Client: What is the target, and where does the binder sit?

Consultant: It is a DUF402 domain-containing protein from Chloroflexota, possibly just one domain. The site combines a hydrophobic patch on its strands, an acidic cluster, and a loop bearing both charges.

Client: Here is the target: MPGMNELTIYKCDAHGKVIWQYQGQVSSREGSIIVVISYFNREDTPFQGIVFKTNDRFIETFYTDRWYNMFEIHDREDGHIKGWYCNIGRPAELKGKSGLFYEDLALDLWVTPDGTQQVLDEDEFYALKLDNDTQAQALAGLAQVQEFFYCKFKA

And the starting minibinder, 66 residues long: QEAEIDVEEVEAMFGDNPRAAKAFKMMMRSKGSNKEKLERLQLRLVMRGLASEEQLRFLRRLIEKQ

Consultant: All structures and outcomes here are computed, not measured. The binder's third helix covers target F40, F47, F52 and Y85 and reaches the acidic D104, D108, D121 and E124. Its second helix meets target D123 and E124, and its fourth lies along the target loop carrying R42 and E43.

Client: The first step is A51->D/R57->Y. Binder A51, in the loop after helix three, hydrogen-bonds through its backbone to target R42, while R57 in helix four forms a salt bridge with target E43. What happens?

Consultant: It ranks worse than the starting design, which remains the current lead. D51 pairs with target R42, but binder E53 loses its own bridge there, and Y57 finds no lasting partner. The new charge pair apparently cannot repay the two lost.

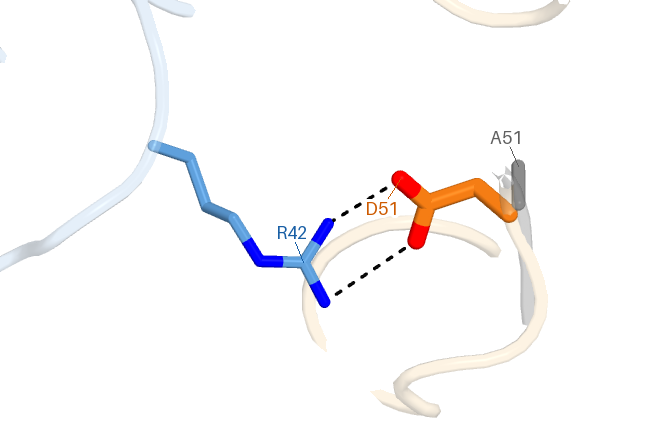
A51->D beside target R42, with the old side chain gray, the new one orange and target residues blue. Throughout, dashed lines are the polar contacts of just the one model drawn; the text goes by what most predictions agree on, which may be fewer bonds.

Client: What about L50->E? That loop leucine has no consistent contact with the target.

Consultant: It ranks about level and is not kept. E50 rests against target I19 but also nears the like-charged E124, so gain and cost may cancel.

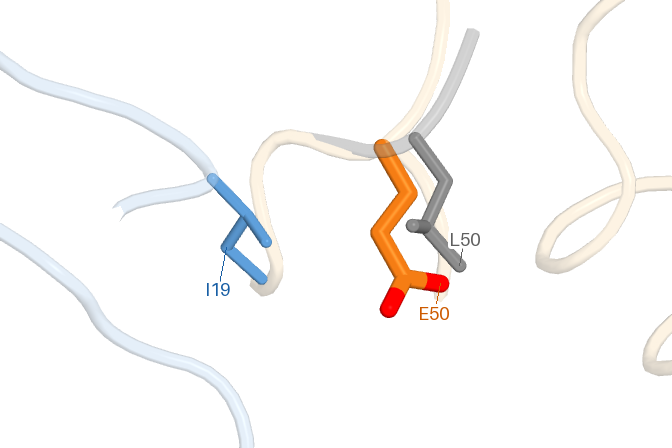
L50->E with target I19.

Client: And A51->M alone, where the backbone bonds to target R42?

Consultant: That is inferior by the score. No reliable pose emerges, so contacts cannot explain it. Perhaps this loop position has little room for a long side chain.

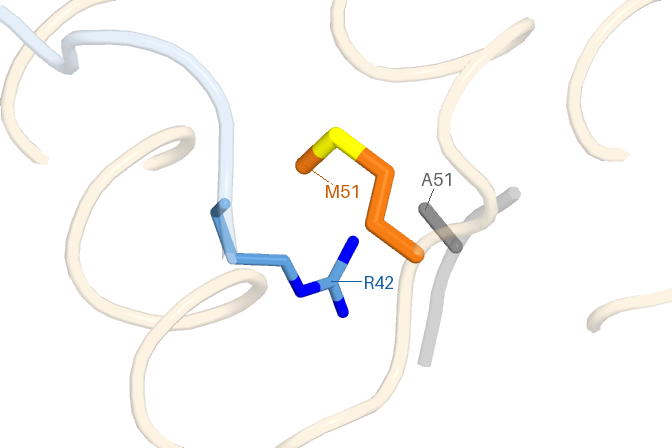
A51->M with target R42.

Client: Take R44->S/R48->K, both in helix three. Binder R44 bridges to target D121, D123 and E124. R48 bridges to target D104, D108, D121 and E124 and bonds to the A106 backbone, close to the positive K11.

Consultant: The pair ranks better and becomes the current lead. S44 hydrogen-bonds to target D121, while K48 keeps the A106 bond and the bridges to D108, D121 and E124. Two bulky arginines may crowd this cluster, although neither edit can be credited separately.

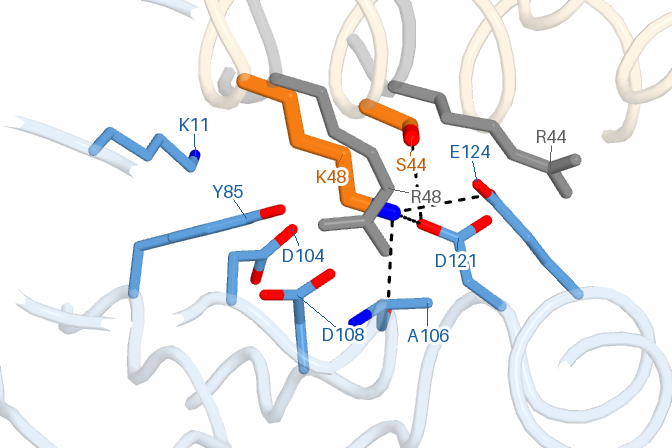
R44->S/R48->K with target K11, D104, A106, D108, D121 and E124.

Client: How does S30->K/R40->I fare? Binder S30, in a loop, holds no regular contact, and R40 in helix three only grazes target F47, Q118 and L120.

Consultant: It is superior by the score, and both edits join the current lead. K30 forms a salt bridge with target D123, and I40 packs against target L120. Each matches its neighbor's chemistry, so either or both could be responsible.

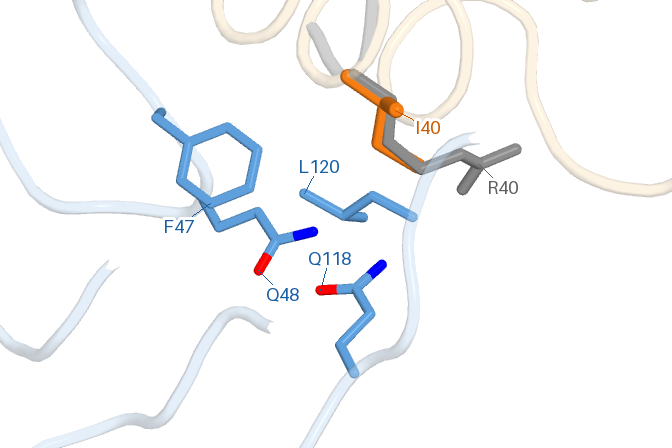
R40->I with target F47, Q48, Q118 and L120.

Client: Consider K30->R/M47->Y. Binder K30 pairs with target D123. M47, in helix three, lies against target F58 and Y85, with a backbone bond to K11.

Consultant: This ranks far worse. Y47 keeps those contacts and R30 adds target D121, though binder R19 loses its bridge to target E124. The contacts hardly explain so large a drop; a rigid ring may fit less comfortably than flexible methionine.

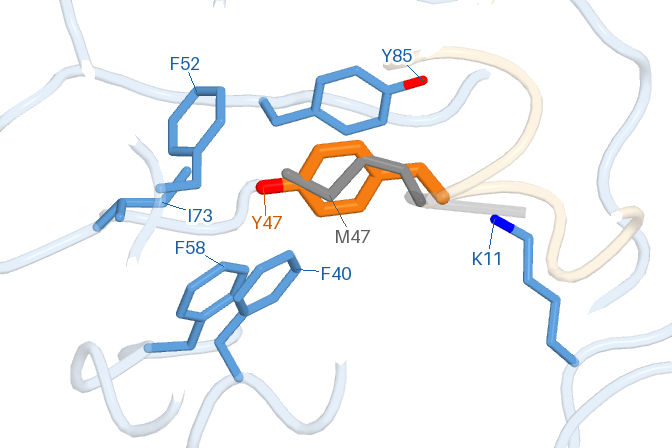
M47->Y with target K11, F40, F52, F58, I73 and Y85.

Client: What of L45->F/K48->E? Binder L45, in helix three, makes no stable contact, while K48 bridges to three target acids.

Consultant: The design is inferior by the score. F45 merely brushes target R42, and E48 puts a negative charge beside target D104, D108 and D121. Exchanging attraction for repulsion is the likely cost.

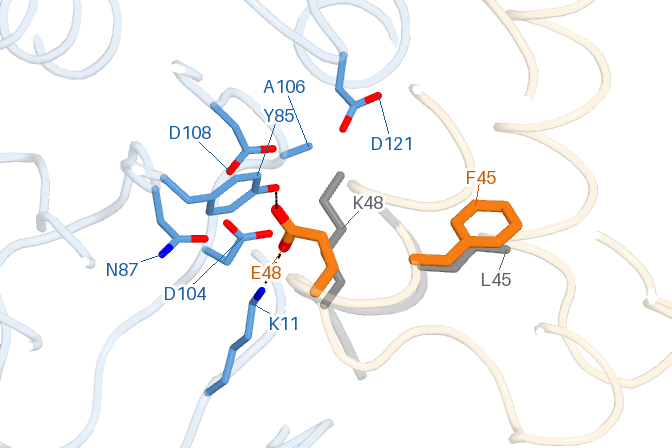
L45->F/K48->E with target K11, D104, A106, D108 and D121.

Client: Next is L43->I/S44->D. Binder L43, in helix three, nestles against target F47, F52 and Y85, and S44 bonds to target D121.

Consultant: It ranks worse than the current lead. I43 keeps the two phenylalanines but misses Y85, and D44 faces the like charges of target D108, D121 and E124. Poorer packing and repulsion could both contribute.

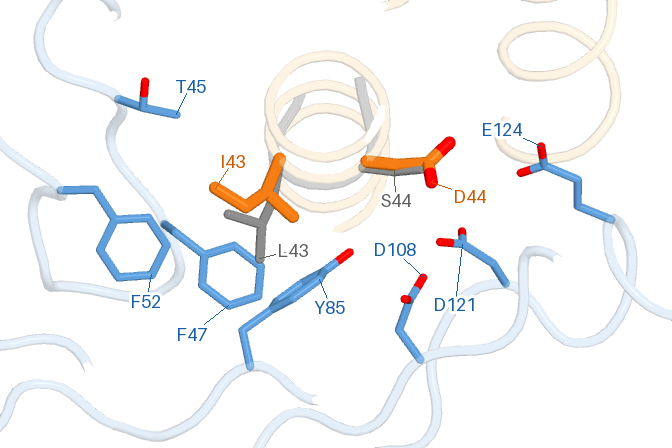
L43->I/S44->D with target F47, F52, Y85, D108, D121 and E124.

Client: And R19->N/K48->L? Binder R19, in helix two, pairs with target E124, one of the acids K48 also holds.

Consultant: By the score, that is far inferior. N19 has no persistent partner, and L48 only skims target K11, I19, W20 and D104. Both positions lose their salt bridges, probably leaving the acidic cluster poorly compensated.

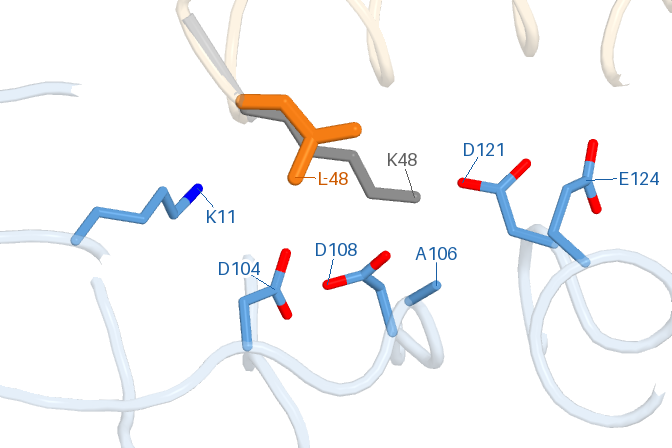
K48->L with target K11, D104, A106, D108, D121 and E124.

Client: What about A51->Q/R60->F? Binder A51 has its backbone bond to target R42. R60, in helix four, bridges to target E43, bonds to the D44 backbone and touches P46.

Consultant: The result ranks much worse. Q51 preserves the backbone bond, but F60 retains only the P46 contact, and binder Q42 loses a bond to that proline's backbone. A phenyl ring cannot replace arginine's polar links, though the glutamine may share the blame.

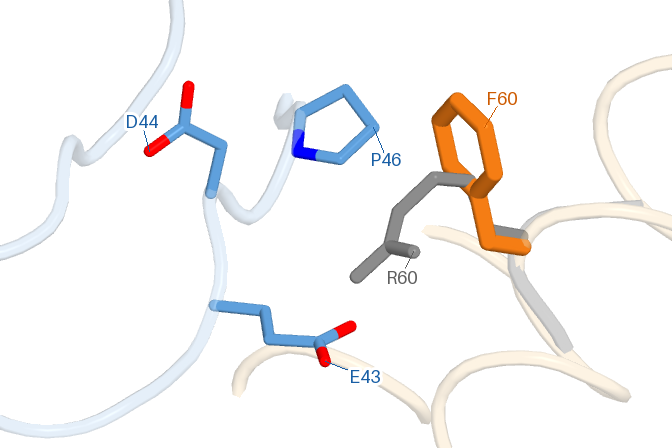
R60->F with target E43, D44 and P46.

Client: Suppose the edit is M47->P, replacing the methionine against target F58 and Y85.

Consultant: It is far inferior by the score, and the binder has no dependable placement. Proline lacks the amide hydrogen a helix needs, so it plausibly distorts helix three as well as removing methionine's reach.

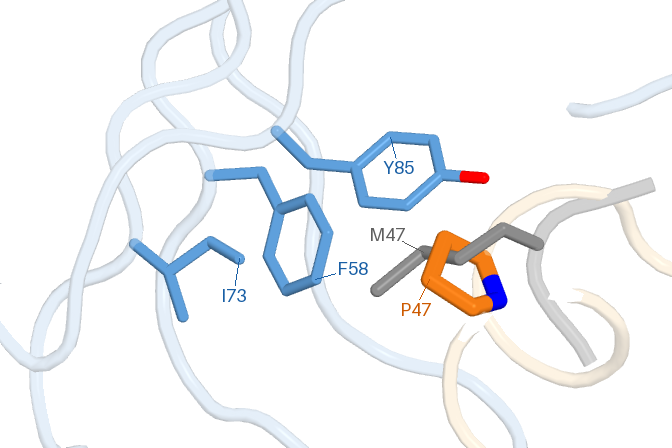
M47->P with target F58, I73 and Y85.

Client: How about L45->N/K48->R? Binder L45 still has no settled contact, and K48 engages target D108, D121 and E124.

Consultant: That combination ranks far worse. N45 stays uninvolved, while R48 bridges to target D104, D121 and E124 but not D108. Lysine may fit more precisely, or asparagine, a poor helix former, may weaken the binder's fold. This step cannot separate the two.

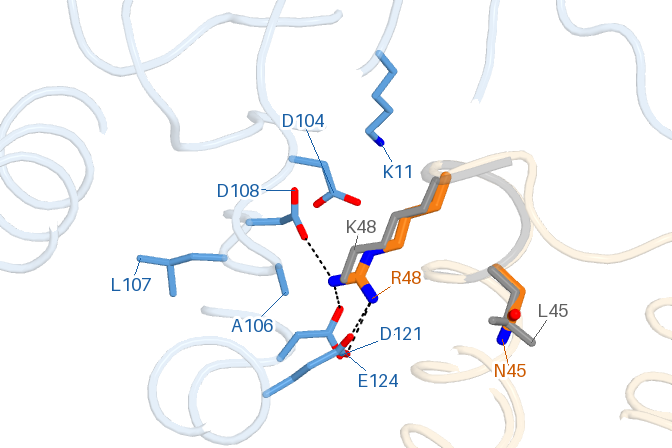
L45->N/K48->R with target K11, D104, A106, D108, D121 and E124.

Client: Then K48->Y by itself, replacing the lysine that holds those acids and the target's A106 backbone?

Consultant: Tyrosine is inferior by the score. It keeps the backbone bond and packs against target K11, D104 and A106, but forms no salt bridges. Filling the space appears insufficient without the charge.

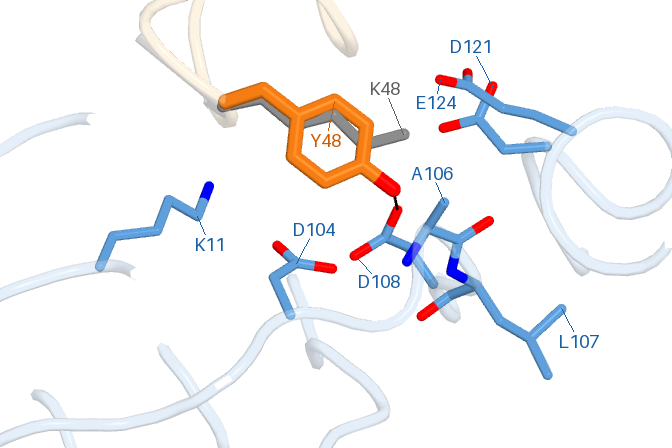
K48->Y with target K11, D104, A106, D108, D121 and E124.

Client: What does L50->A do? In the current lead, that leucine just grazes target I19.

Consultant: The ranking is essentially unchanged, so leucine stays. A50 has no lasting contact. Together with the glutamate result, this suggests the side chain contributes little.

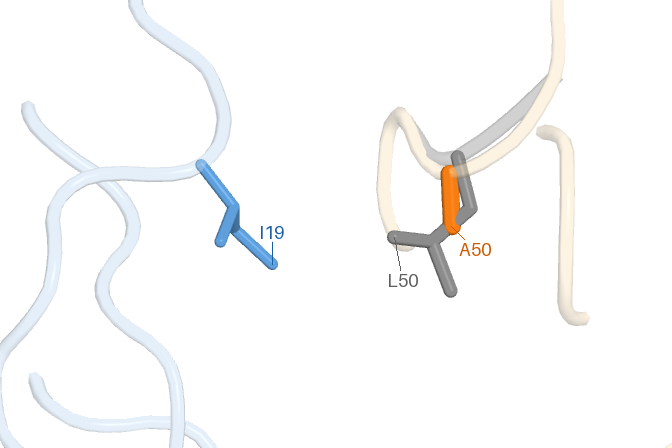
L50->A with target I19.

Client: Take L43->E/A51->I. Binder L43 sits against target F47, F52 and Y85, and A51's backbone meets target R42.

Consultant: This ranks far worse, with no trustworthy pose to inspect. Burying a carboxylate among aromatic rings should be costly, and branched isoleucine may strain the loop.

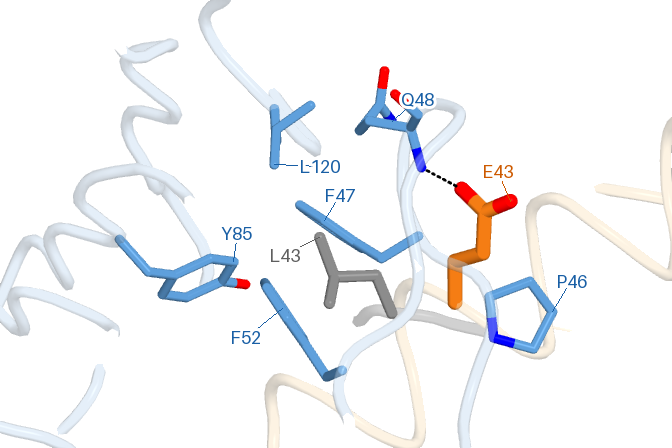
L43->E with target F47, F52, Y85 and L120.

Client: And K48->A/A51->Y, changing the lysine in the target's acidic cluster and the alanine bonded to its R42?

Consultant: The score makes it far inferior. Y51 packs against and hydrogen-bonds to target R42, but A48 has only glancing contact with target K11, I19 and W20. Losing the salt bridges probably matters, and enlarging position 51 may add to the cost.

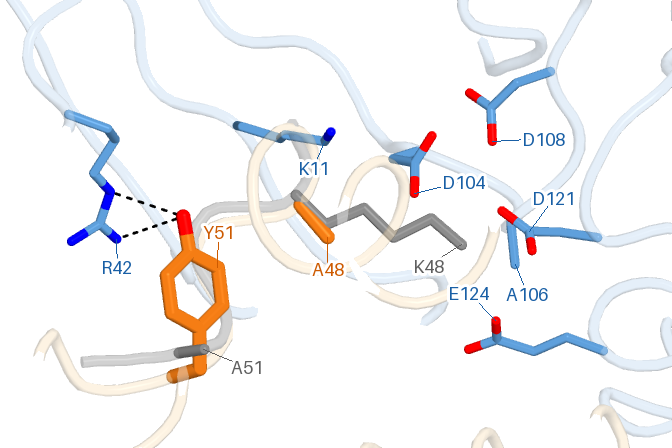
K48->A/A51->Y with target K11, R42, A106, D108, D121 and E124.

Client: What about L43->W, for the leucine on target F47, F52 and Y85?

Consultant: It ranks worse. W43 keeps all three and adds target I73 and W110, yet binder I40 comes off target L120, and binder E53 and R57 stop packing on target E43. The larger ring seems to gain local contact by displacing the rest of the interface.

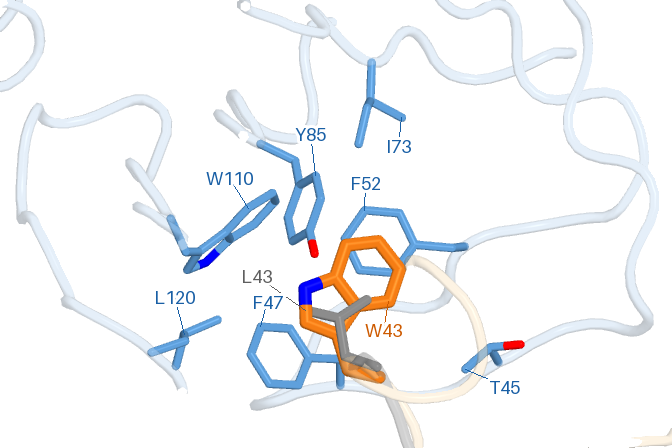
L43->W with target F47, F52, I73, Y85, W110 and L120.

Client: How does Q42->L fare? This helix-three glutamine touches target T45 and bonds to the P46 backbone.

Consultant: Leucine is superior by the score and enters the current lead. It gives up the hydrogen bond and packs against both T45 and P46, whose methyl group and ring plausibly suit a nonpolar partner. Binder V46 also gains contact with target R42, and binder R60 engages target E43 more fully, while binder E53 stops packing there.

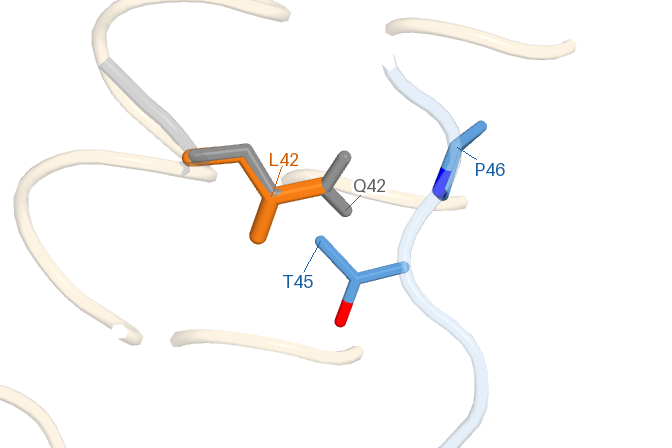
Q42->L with target T45 and P46.

Client: And M26->H/A51->Q? Binder M26, in helix two, leans on target D123, and A51 has its backbone bond to target R42.

Consultant: The pair is inferior by the score. H26 holds no steady contact, while Q51 keeps the bond. The lost packing may matter, but every design replacing A51 ranks worse, so histidine cannot take sole blame.

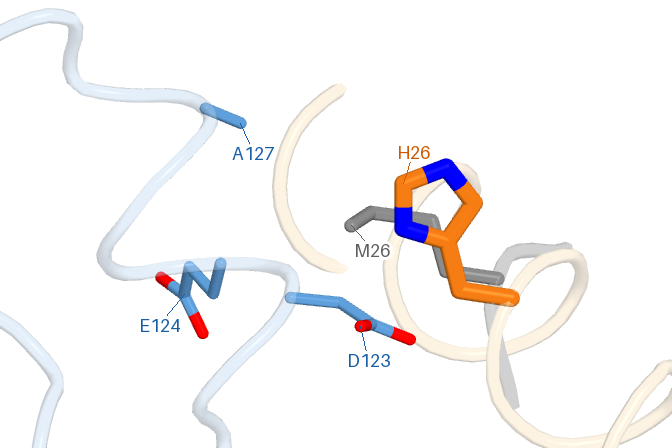
M26->H with target D123, E124 and A127.

Client: Which design is best overall?

Consultant: The one carrying S30->K/R40->I/Q42->L/R44->S/R48->K. It ranks far better than the start, and its predicted interface is confident.

Its sequence is: QEAEIDVEEVEAMFGDNPRAAKAFKMMMRKKGSNKEKLEILLLSLVMKGLASEEQLRFLRRLIEKQ

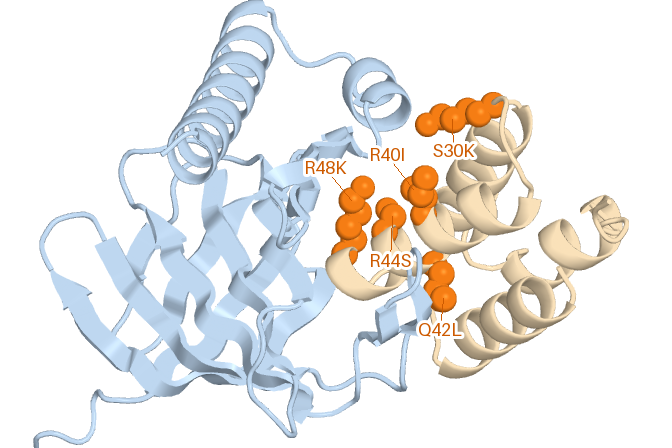
The whole final complex, with the target pale blue, the binder pale orange and side chains that differ from the start as orange spheres.

Client: What does this target want from a binder?

Consultant: The predictions favor a third helix with moderately sized nonpolar side chains: L43 against target F47, F52 and Y85, M47 against target F58 and Y85, and L42 against target T45 and P46. Binder I40 and V46 extend that surface to target L120 and F40.

At the target's acidic cluster, they favor lysine at binder position 48 with a small, neutral serine at 44. Binder R19 and K30 supply further positive charge for target E124 and D123. At the target loop, they favor a small alanine at binder 51 beside R42, and arginines at 57 and 60 for E43, although several of these preferences rest on paired edits. Binder position 50 appears tolerant.

They disfavor acids facing the acidic cluster, uncharged replacements at 48, charge or excess bulk at 43, proline at 47 and larger residues at 51. Extra contacts alone do not ensure better predicted binding; each side chain has to fit without disturbing its neighbors.